# Nanobody substitutions at the strands of a Vibrio ASCH domain

A glutamate on a strand near the end of the target chain stood out in this site, with the nanobody's CDR2 loop gathered around it through both packing and hydrogen bonds. The target was an ASCH domain-containing protein from Vibrio, and the sequence used may be one domain of it.

Target sequence: MAYHQLKIKPEHLEAIIAGDKTFEIRKNDRDFKVGDRVTLIETNGKRYLTIRIKYITDYAQQDGYVVFSFDWIEGGLIE

Starting nanobody, 123 residues: EVKLVESGGGLVQPGGSLRLSCAASGGTGGVLAMGWYRQTPGKQRDLVADILRLGSTNYGDSVKGRFTISRDNTKNTVYLQMNSLKPEDTAVYYCARIDWSLIEDIPDYPEYWGQGTQVTVSS

Every structure and every effect on binding described here came from computation, not experiment. Residues are numbered sequentially along each chain, not by an antibody scheme.

The glutamate was target Glu74, met at the start by binder Leu52, Arg53, Leu54 and Ser56. Binder Asp50 formed a salt bridge with target Arg37, and Leu32 of CDR1 rested against target Gln5 and Thr39. CDR3 made backbone hydrogen bonds to target Gln5 and Lys7, while its Trp100 lay against target Tyr48 and Ile78.

## Trial 1

The tyrosine 109 to serine mutant was predicted to bind about as well as the starting design. In CDR3, the tyrosine had only grazed target Tyr3, whereas serine made a hydrogen bond to target Gln5. Binder Asp108 also stopped packing against target His4, so the gain and loss may have cancelled. Tyrosine was kept.

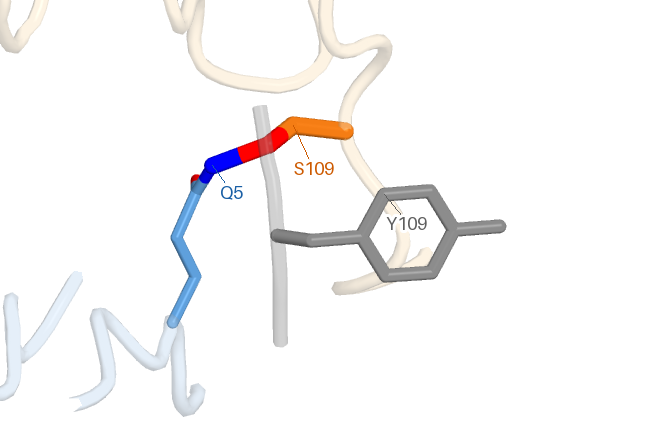
Tyrosine 109 to serine beside target Gln5, with the old binder laid onto the new pose, the old side chain gray, the new one orange and the target blue. Each close-up shows one of several predicted models, with close polar atoms joined by dashes; the text counts only contacts that most of the models share.

## Trial 2

The binder was altered by changing leucine 54 to histidine, and its predicted grip loosened relative to the start. Leucine had packed against target Glu74 and made a backbone hydrogen bond to it. The variant could not be placed reliably, so a poor fit of the more polar, rigid ring remained conjecture. Leucine stayed.

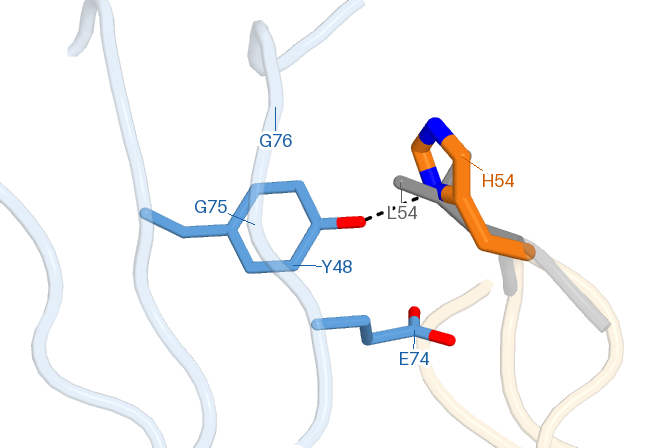
Leucine 54 to histidine, with target Tyr48, Glu74, Gly75 and Gly76.

## Trial 3

The leucine 52 to valine variant was computed to bind less tightly than the starting design. Leucine had lain against target Glu74, and the variant gave no dependable pose. Valine is shorter and branches closer to the backbone, so it may have failed to reach the same surface. The substitution was dropped.

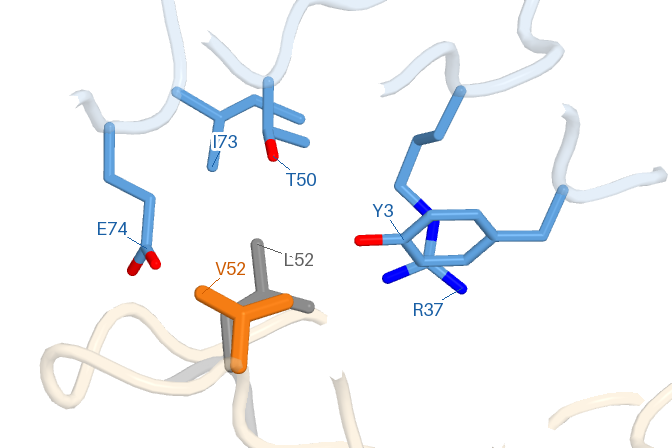
Leucine 52 to valine among target Tyr3, Arg37, Thr50, Ile73 and Glu74.

## Trial 4

Next came isoleucine 103 to glycine with isoleucine 106 to threonine. Predicted affinity rose above that of the start. At binder position 103, a glancing contact with target Lys7 became a backbone hydrogen bond. At 106, packing against target Gln5 gave way to light contact with Gln5 and Arg30. Glycine's flexibility may have let CDR3 settle closer, though neither substitution was tested alone. Both were carried forward.

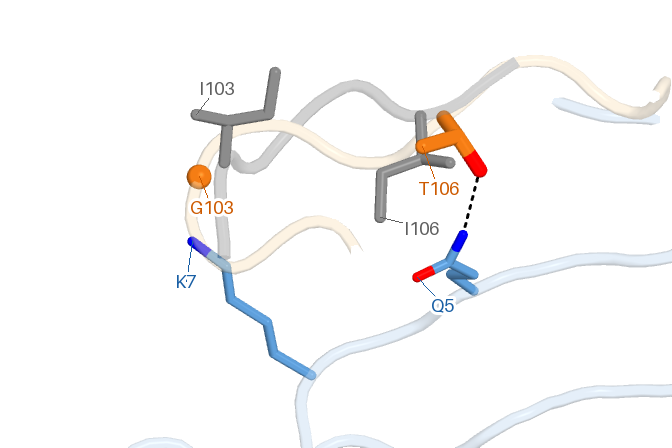
Isoleucine 103 to glycine and isoleucine 106 to threonine, near target Gln5 and Lys7.

## Trial 5

The mutant combining arginine 53 to tyrosine, asparagine 58 to leucine and threonine 106 to serine was expected to bind more avidly than the best design so far. Binder Tyr53 still lay against target Tyr48, but exchanged a backbone hydrogen bond to target Glu74 for a bond to the backbone of target Glu79.

Binder Leu58 kept the packing against target Arg37 and lost asparagine's hydrogen bond to target Arg52. Binder Ser106 bonded to the backbone of target Gln5, and binder Ser56 gained packing against Glu74. All three substitutions were kept, although this trial could not divide the credit.

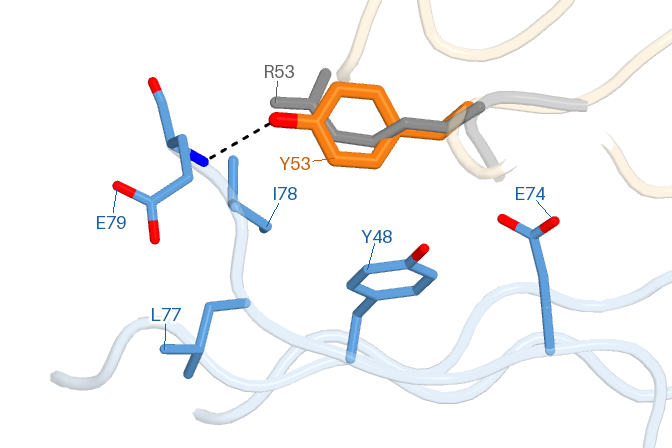
Arginine 53 to tyrosine, with target Tyr48, Glu74, Leu77, Ile78 and Glu79.

## Trial 6

Changing tyrosine 53 to arginine loosened the modelled grip relative to the best design so far. Arginine still met target Tyr48, regained the backbone bond to target Glu74 and bonded to the target backbone at Ile78 instead of Glu79. Binder Leu54 lost its packing against Tyr48, as did binder Ser56 against Glu74. This isolated reversal suggested that tyrosine helped seat the surrounding loop, and tyrosine was retained.

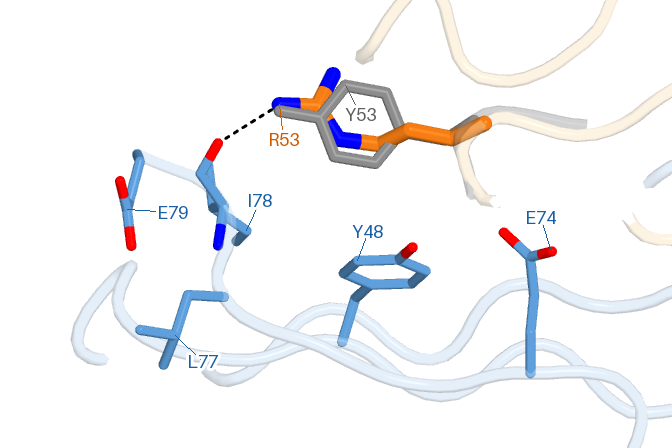
Tyrosine 53 to arginine beside target Tyr48, Glu74, Ile78 and Glu79.

## Trial 7

The variant with leucine 52 to asparagine and leucine 54 to tyrosine was predicted to bind far less tightly than the best design so far. Both leucines had packed against target Glu74, with Leu52 also reaching target Tyr3 and Leu54 target Tyr48. No reliable pose emerged. Polarity at one position, bulk at the other, or both may have disturbed this patch. Neither substitution was kept.

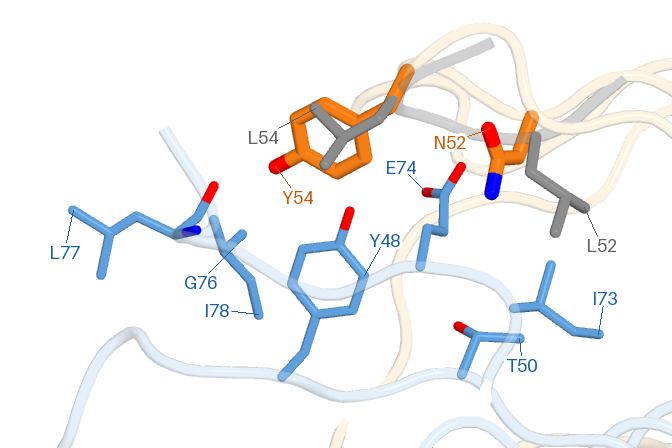
Leucine 52 to asparagine and leucine 54 to tyrosine, laid onto the earlier design's pose near target Tyr48, Thr50, Ile73 and Glu74.

## Trial 8

With leucine 58 to tyrosine, computed affinity rose above that of the best design so far. Leucine had packed against target Arg37, and tyrosine kept that contact while extending to target Met1. A broad aromatic face suits both arginine and methionine side chains, which plausibly explained the gain. Tyr58 was carried forward.

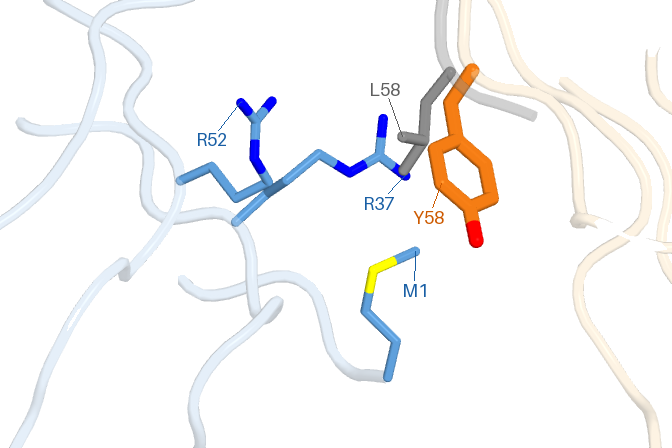
Leucine 58 to tyrosine, with target Met1, Arg37 and Arg52.

## Trial 9

The mutant pairing tyrosine 53 to arginine with tyrosine 58 to phenylalanine was expected to bind less avidly than the best design so far. Binder Arg53 again traded the bond to target Glu79 for one to Glu74. Binder Phe58 kept target Arg37 but met Ile73 instead of Met1, and binder Trp100 lost target Ile41. Arginine had already been unfavorable alone, so the effect of phenylalanine was unresolved. Both tyrosines stayed.

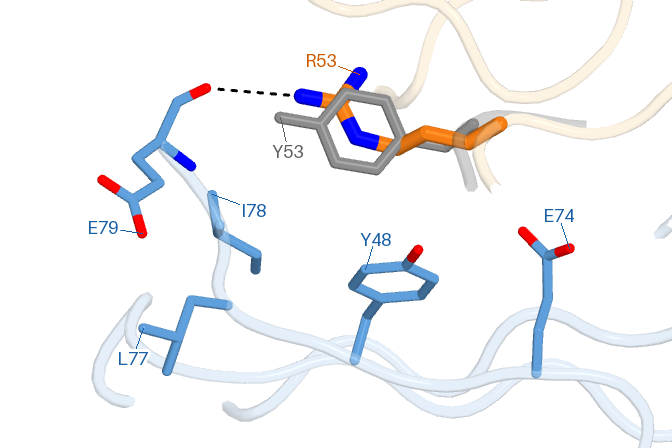
Tyrosine 53 to arginine among target Tyr48, Glu74, Leu77, Ile78 and Glu79.

## Trial 10

The binder was altered by changing serine 106 to threonine, and its predicted grip stayed about level with the best design so far. Serine's hydrogen bond to the backbone of target Gln5 disappeared, and threonine merely brushed target Arg30. That bond therefore seemed to contribute little. Serine remained.

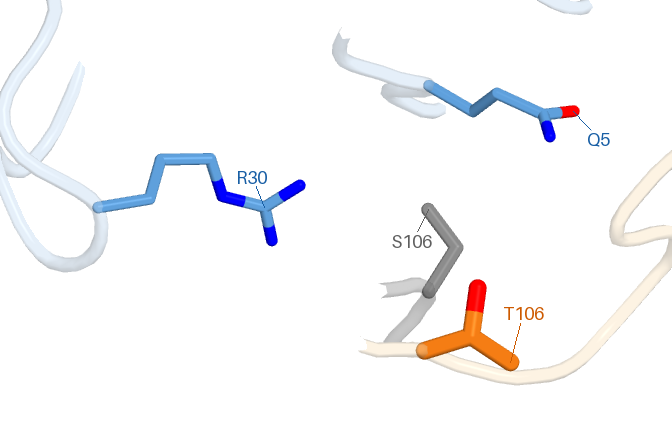
Serine 106 to threonine near target Gln5 and Arg30.

## Trial 11

The tryptophan 100 to phenylalanine variant was computed to bind more tightly than the best design so far. The smaller ring kept target Tyr48 and Ile78 and met Thr39 in place of Ile41. Elsewhere, packing was lost between binder Tyr58 and target Arg37, and between binder Asp108 and target His4. Phenylalanine may have fitted this largely nonpolar patch more comfortably, though the contacts alone did not explain the gain. It was carried forward.

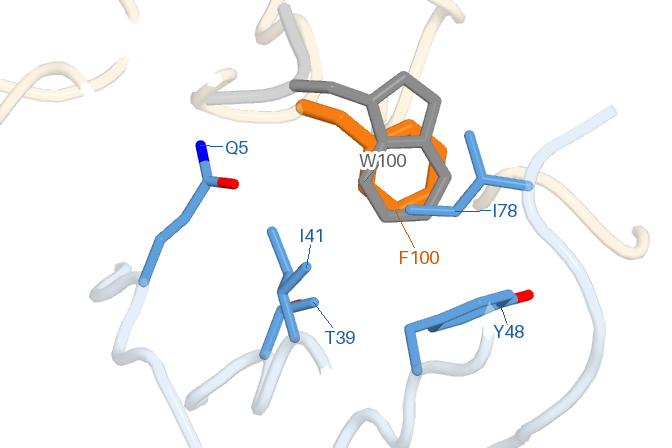
Tryptophan 100 to phenylalanine, with target Gln5, Thr39, Ile41, Tyr48 and Ile78.

## Trial 12

Next came leucine 32 to alanine, serine 56 to tryptophan and tyrosine 58 to glutamine. Predicted affinity fell far below that of the best design so far, and the complex could not be modelled with confidence. Binder Leu32 had covered target Tyr3, Gln5 and Thr39, Ser56 had hydrogen-bonded to target Glu74, and Tyr58 had lain against target Met1 and Arg52. Lost packing and crowding by tryptophan were both possible causes. All three were discarded.

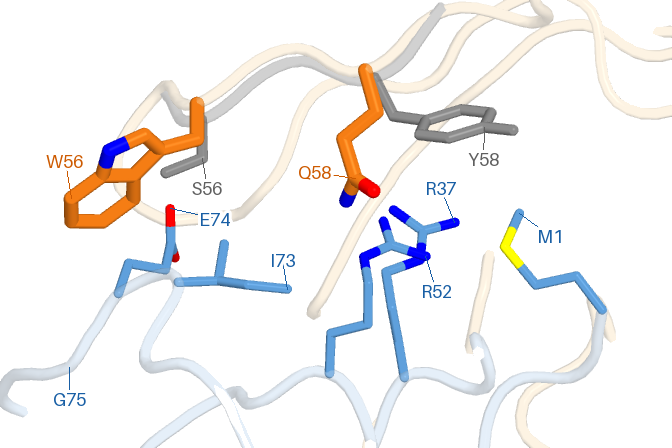
Serine 56 to tryptophan and tyrosine 58 to glutamine, laid onto the earlier design's pose near target Met1, Arg37, Arg52 and Glu74.

## Trial 13

The mutant with tyrosine 53 to alanine and serine 56 to arginine was expected to bind far less avidly than the best design so far. Alanine gave up target Tyr48, Ile78 and Glu79, making only a backbone hydrogen bond to target Glu74. Arginine packed against target Ile73 and bonded to its backbone, but lost serine's contacts with Glu74 and formed no salt bridge in their place. Either loss could have mattered, and both substitutions were dropped.

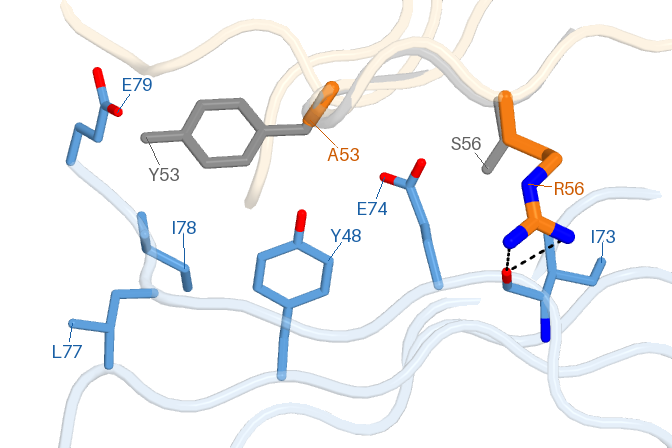
Tyrosine 53 to alanine and serine 56 to arginine, with target Tyr48, Ile73, Glu74, Ile78 and Glu79.

## Trial 14

Changing tyrosine 109 to valine loosened the modelled grip relative to the best design so far. By now the tyrosine packed against target Tyr3 and Gln5 and hydrogen-bonded to Gln5. Valine made no lasting contact, although binder Tyr58 regained target Arg37. Serine may have been tolerated in trial 1 because it too could bond to Gln5, or because tyrosine contributed less in that design. Tyr109 stayed.

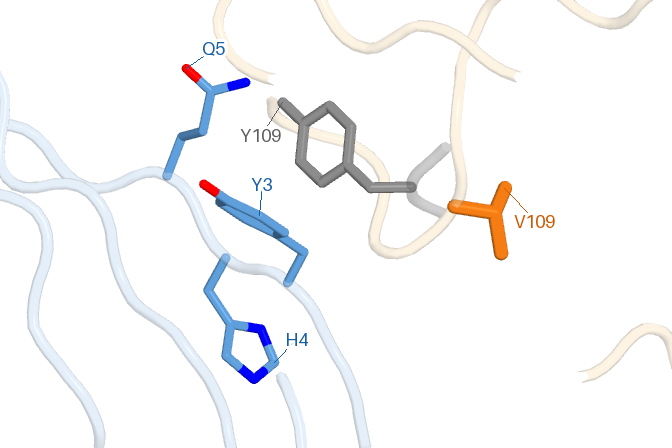
Tyrosine 109 to valine beside target Tyr3, His4 and Gln5.

## Trial 15

The variant with tyrosine 58 to tryptophan, aspartate 99 to leucine and phenylalanine 100 to threonine was predicted to bind far less tightly than the best design so far. It yielded no trustworthy pose. Binder Tyr58 had met target Met1 and Arg52, Asp99 had bonded through its backbone to target Gln5, and Phe100 had covered target Thr39, Tyr48 and Ile78. Losing the ring at 100 or reshaping CDR3 at 99 could have been responsible. None was kept.

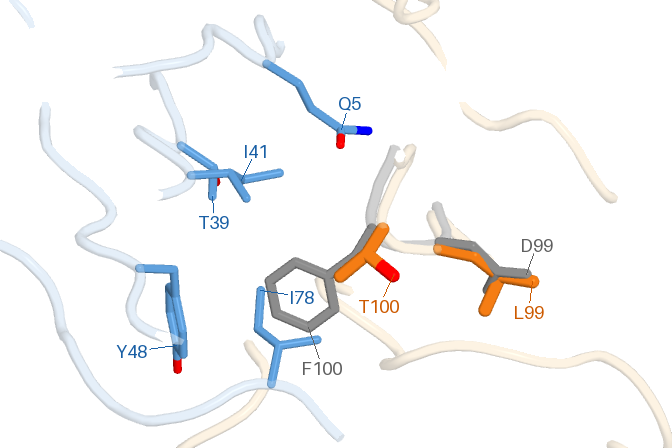
Aspartate 99 to leucine and phenylalanine 100 to threonine, with target Gln5, Thr39, Ile41, Tyr48 and Ile78.

## Trial 16

Tyrosine 58 to tryptophan was then taken alone. Computed affinity was about the same as for the best design so far. Tryptophan kept target Met1 and packed against target Arg37 instead of Arg52, suggesting that another large aromatic could serve here. This also pointed to the CDR3 pair as the likelier cause of the drop in trial 15. Tyrosine was retained.

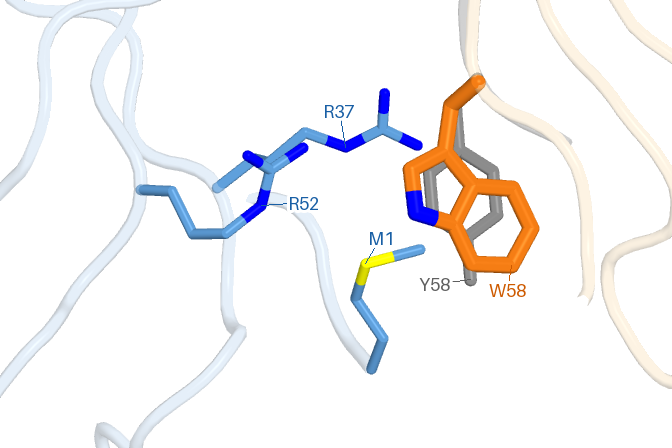
Tyrosine 58 to tryptophan near target Met1, Arg37 and Arg52.

## Trial 17

The tyrosine 58 to methionine mutant was expected to bind less avidly than the best design so far. Like leucine earlier, methionine packed only against target Arg37, leaving Met1 and Arg52. New contacts in CDR3 did not compensate: a salt bridge from Asp105 to target Arg30, a hydrogen bond from Ser106 to target Gln5, and packing of Asp108 against target His4. A flexible chain seemed a poor replacement for a broad ring, and tyrosine stayed.

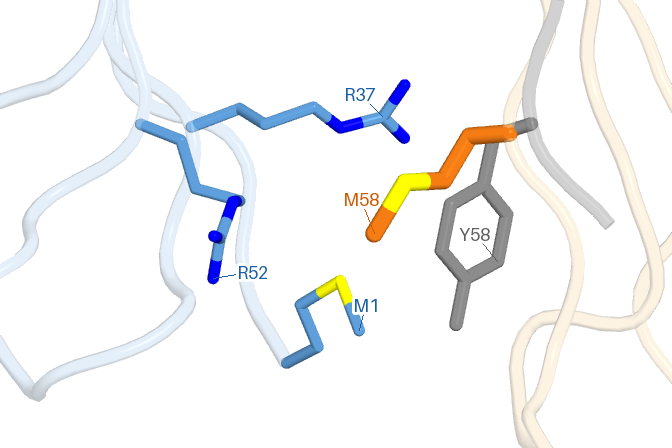
Tyrosine 58 to methionine, with target Met1, Arg37 and Arg52.

## Trial 18

The binder was altered by changing leucine 52 to glycine, and its predicted grip became far looser than that of the best design so far. Packing against target Tyr3 and Glu74 shrank to a faint touch on Glu74, although binder Leu54 picked up target Gly75 and binder Tyr58 regained target Arg37. Together with the valine result, this suggested that the space needed leucine's full length. Leucine was kept.

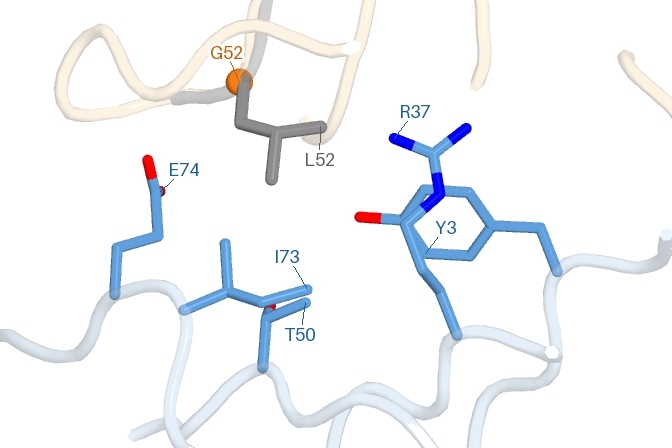
Leucine 52 to glycine among target Tyr3, Arg37, Thr50, Ile73 and Glu74.

## Trial 19

The tyrosine 53 to phenylalanine variant was computed to bind less tightly than the best design so far. Phenylalanine kept target Tyr48 and made a backbone bond to target Glu74, but lost the packing against Ile78 and the bond to the Glu79 backbone. Binder Phe100 also lost target Thr39, while binder Asp105 gained a salt bridge to target Arg30. Since only a hydroxyl had been removed, that group probably helped hold the target's terminal loop. Tyrosine stayed.

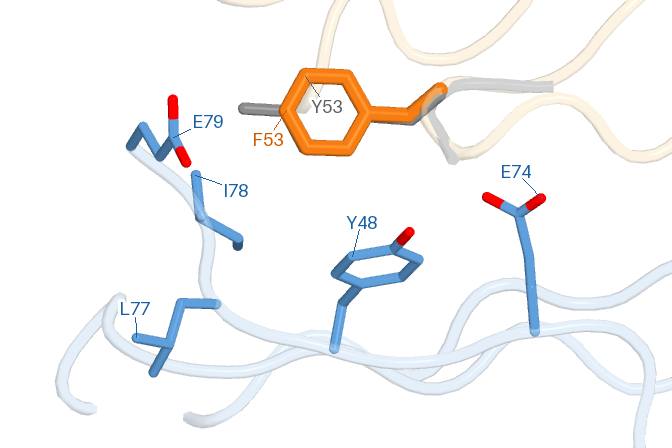
Tyrosine 53 to phenylalanine beside target Tyr48, Glu74, Leu77, Ile78 and Glu79.

## The resulting design

The best design overall came from trial 11. It had a confidently modelled interface and was predicted to bind far better than the start. Its net substitutions were arginine 53 to tyrosine, asparagine 58 to tyrosine, tryptophan 100 to phenylalanine, isoleucine 103 to glycine and isoleucine 106 to serine.

Final sequence: EVKLVESGGGLVQPGGSLRLSCAASGGTGGVLAMGWYRQTPGKQRDLVADILYLGSTYYGDSVKGRFTISRDNTKNTVYLQMNSLKPEDTAVYYCARIDFSLGEDSPDYPEYWGQGTQVTVSS

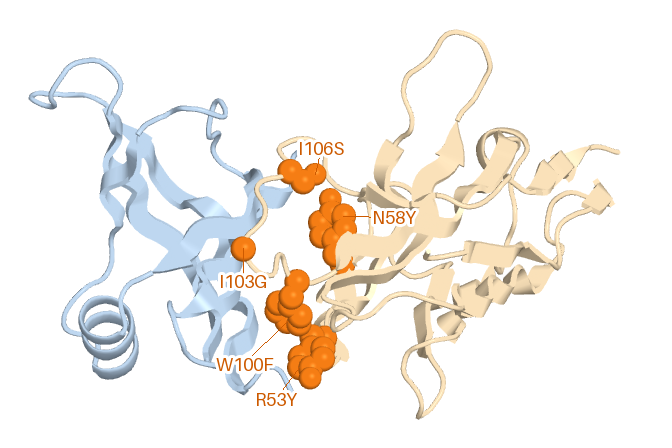
The whole final complex, with the target pale blue, the binder pale orange and the side chains that differ from the start as orange spheres.

## What this target wants from a binder

The predictions favored a CDR2 fitted closely around target Glu74, with leucines at binder positions 52 and 54. Ser56 supplied hydrogen bonds there, though it was never replaced alone. At binder position 53 they favored tyrosine, offering a ring for target Tyr48 and Ile78 and a hydroxyl for the Glu79 backbone. At 58 they favored a large aromatic, tyrosine or tryptophan, that reached target Met1.

In CDR3, the predictions preferred phenylalanine to tryptophan at 100, and tyrosine to valine at 109, beside target Tyr3 and Gln5. Glycine at 103 and a small hydroxyl side chain at 106 were favored as a pair. Binder Leu32 and Ile98 supplied nonpolar packing, Asp50 the salt bridge to target Arg37, and Asp99 and Ser101 backbone bonds to target Gln5, but their individual importance went untested.

The predictions argued against shortening binder Leu52, histidine at 54, arginine or phenylalanine at 53, and leucine or methionine at 58. Bulky residues at 56 and loss of the ring at 100 appeared only in combinations, all with much weaker predicted binding, and so also warranted caution.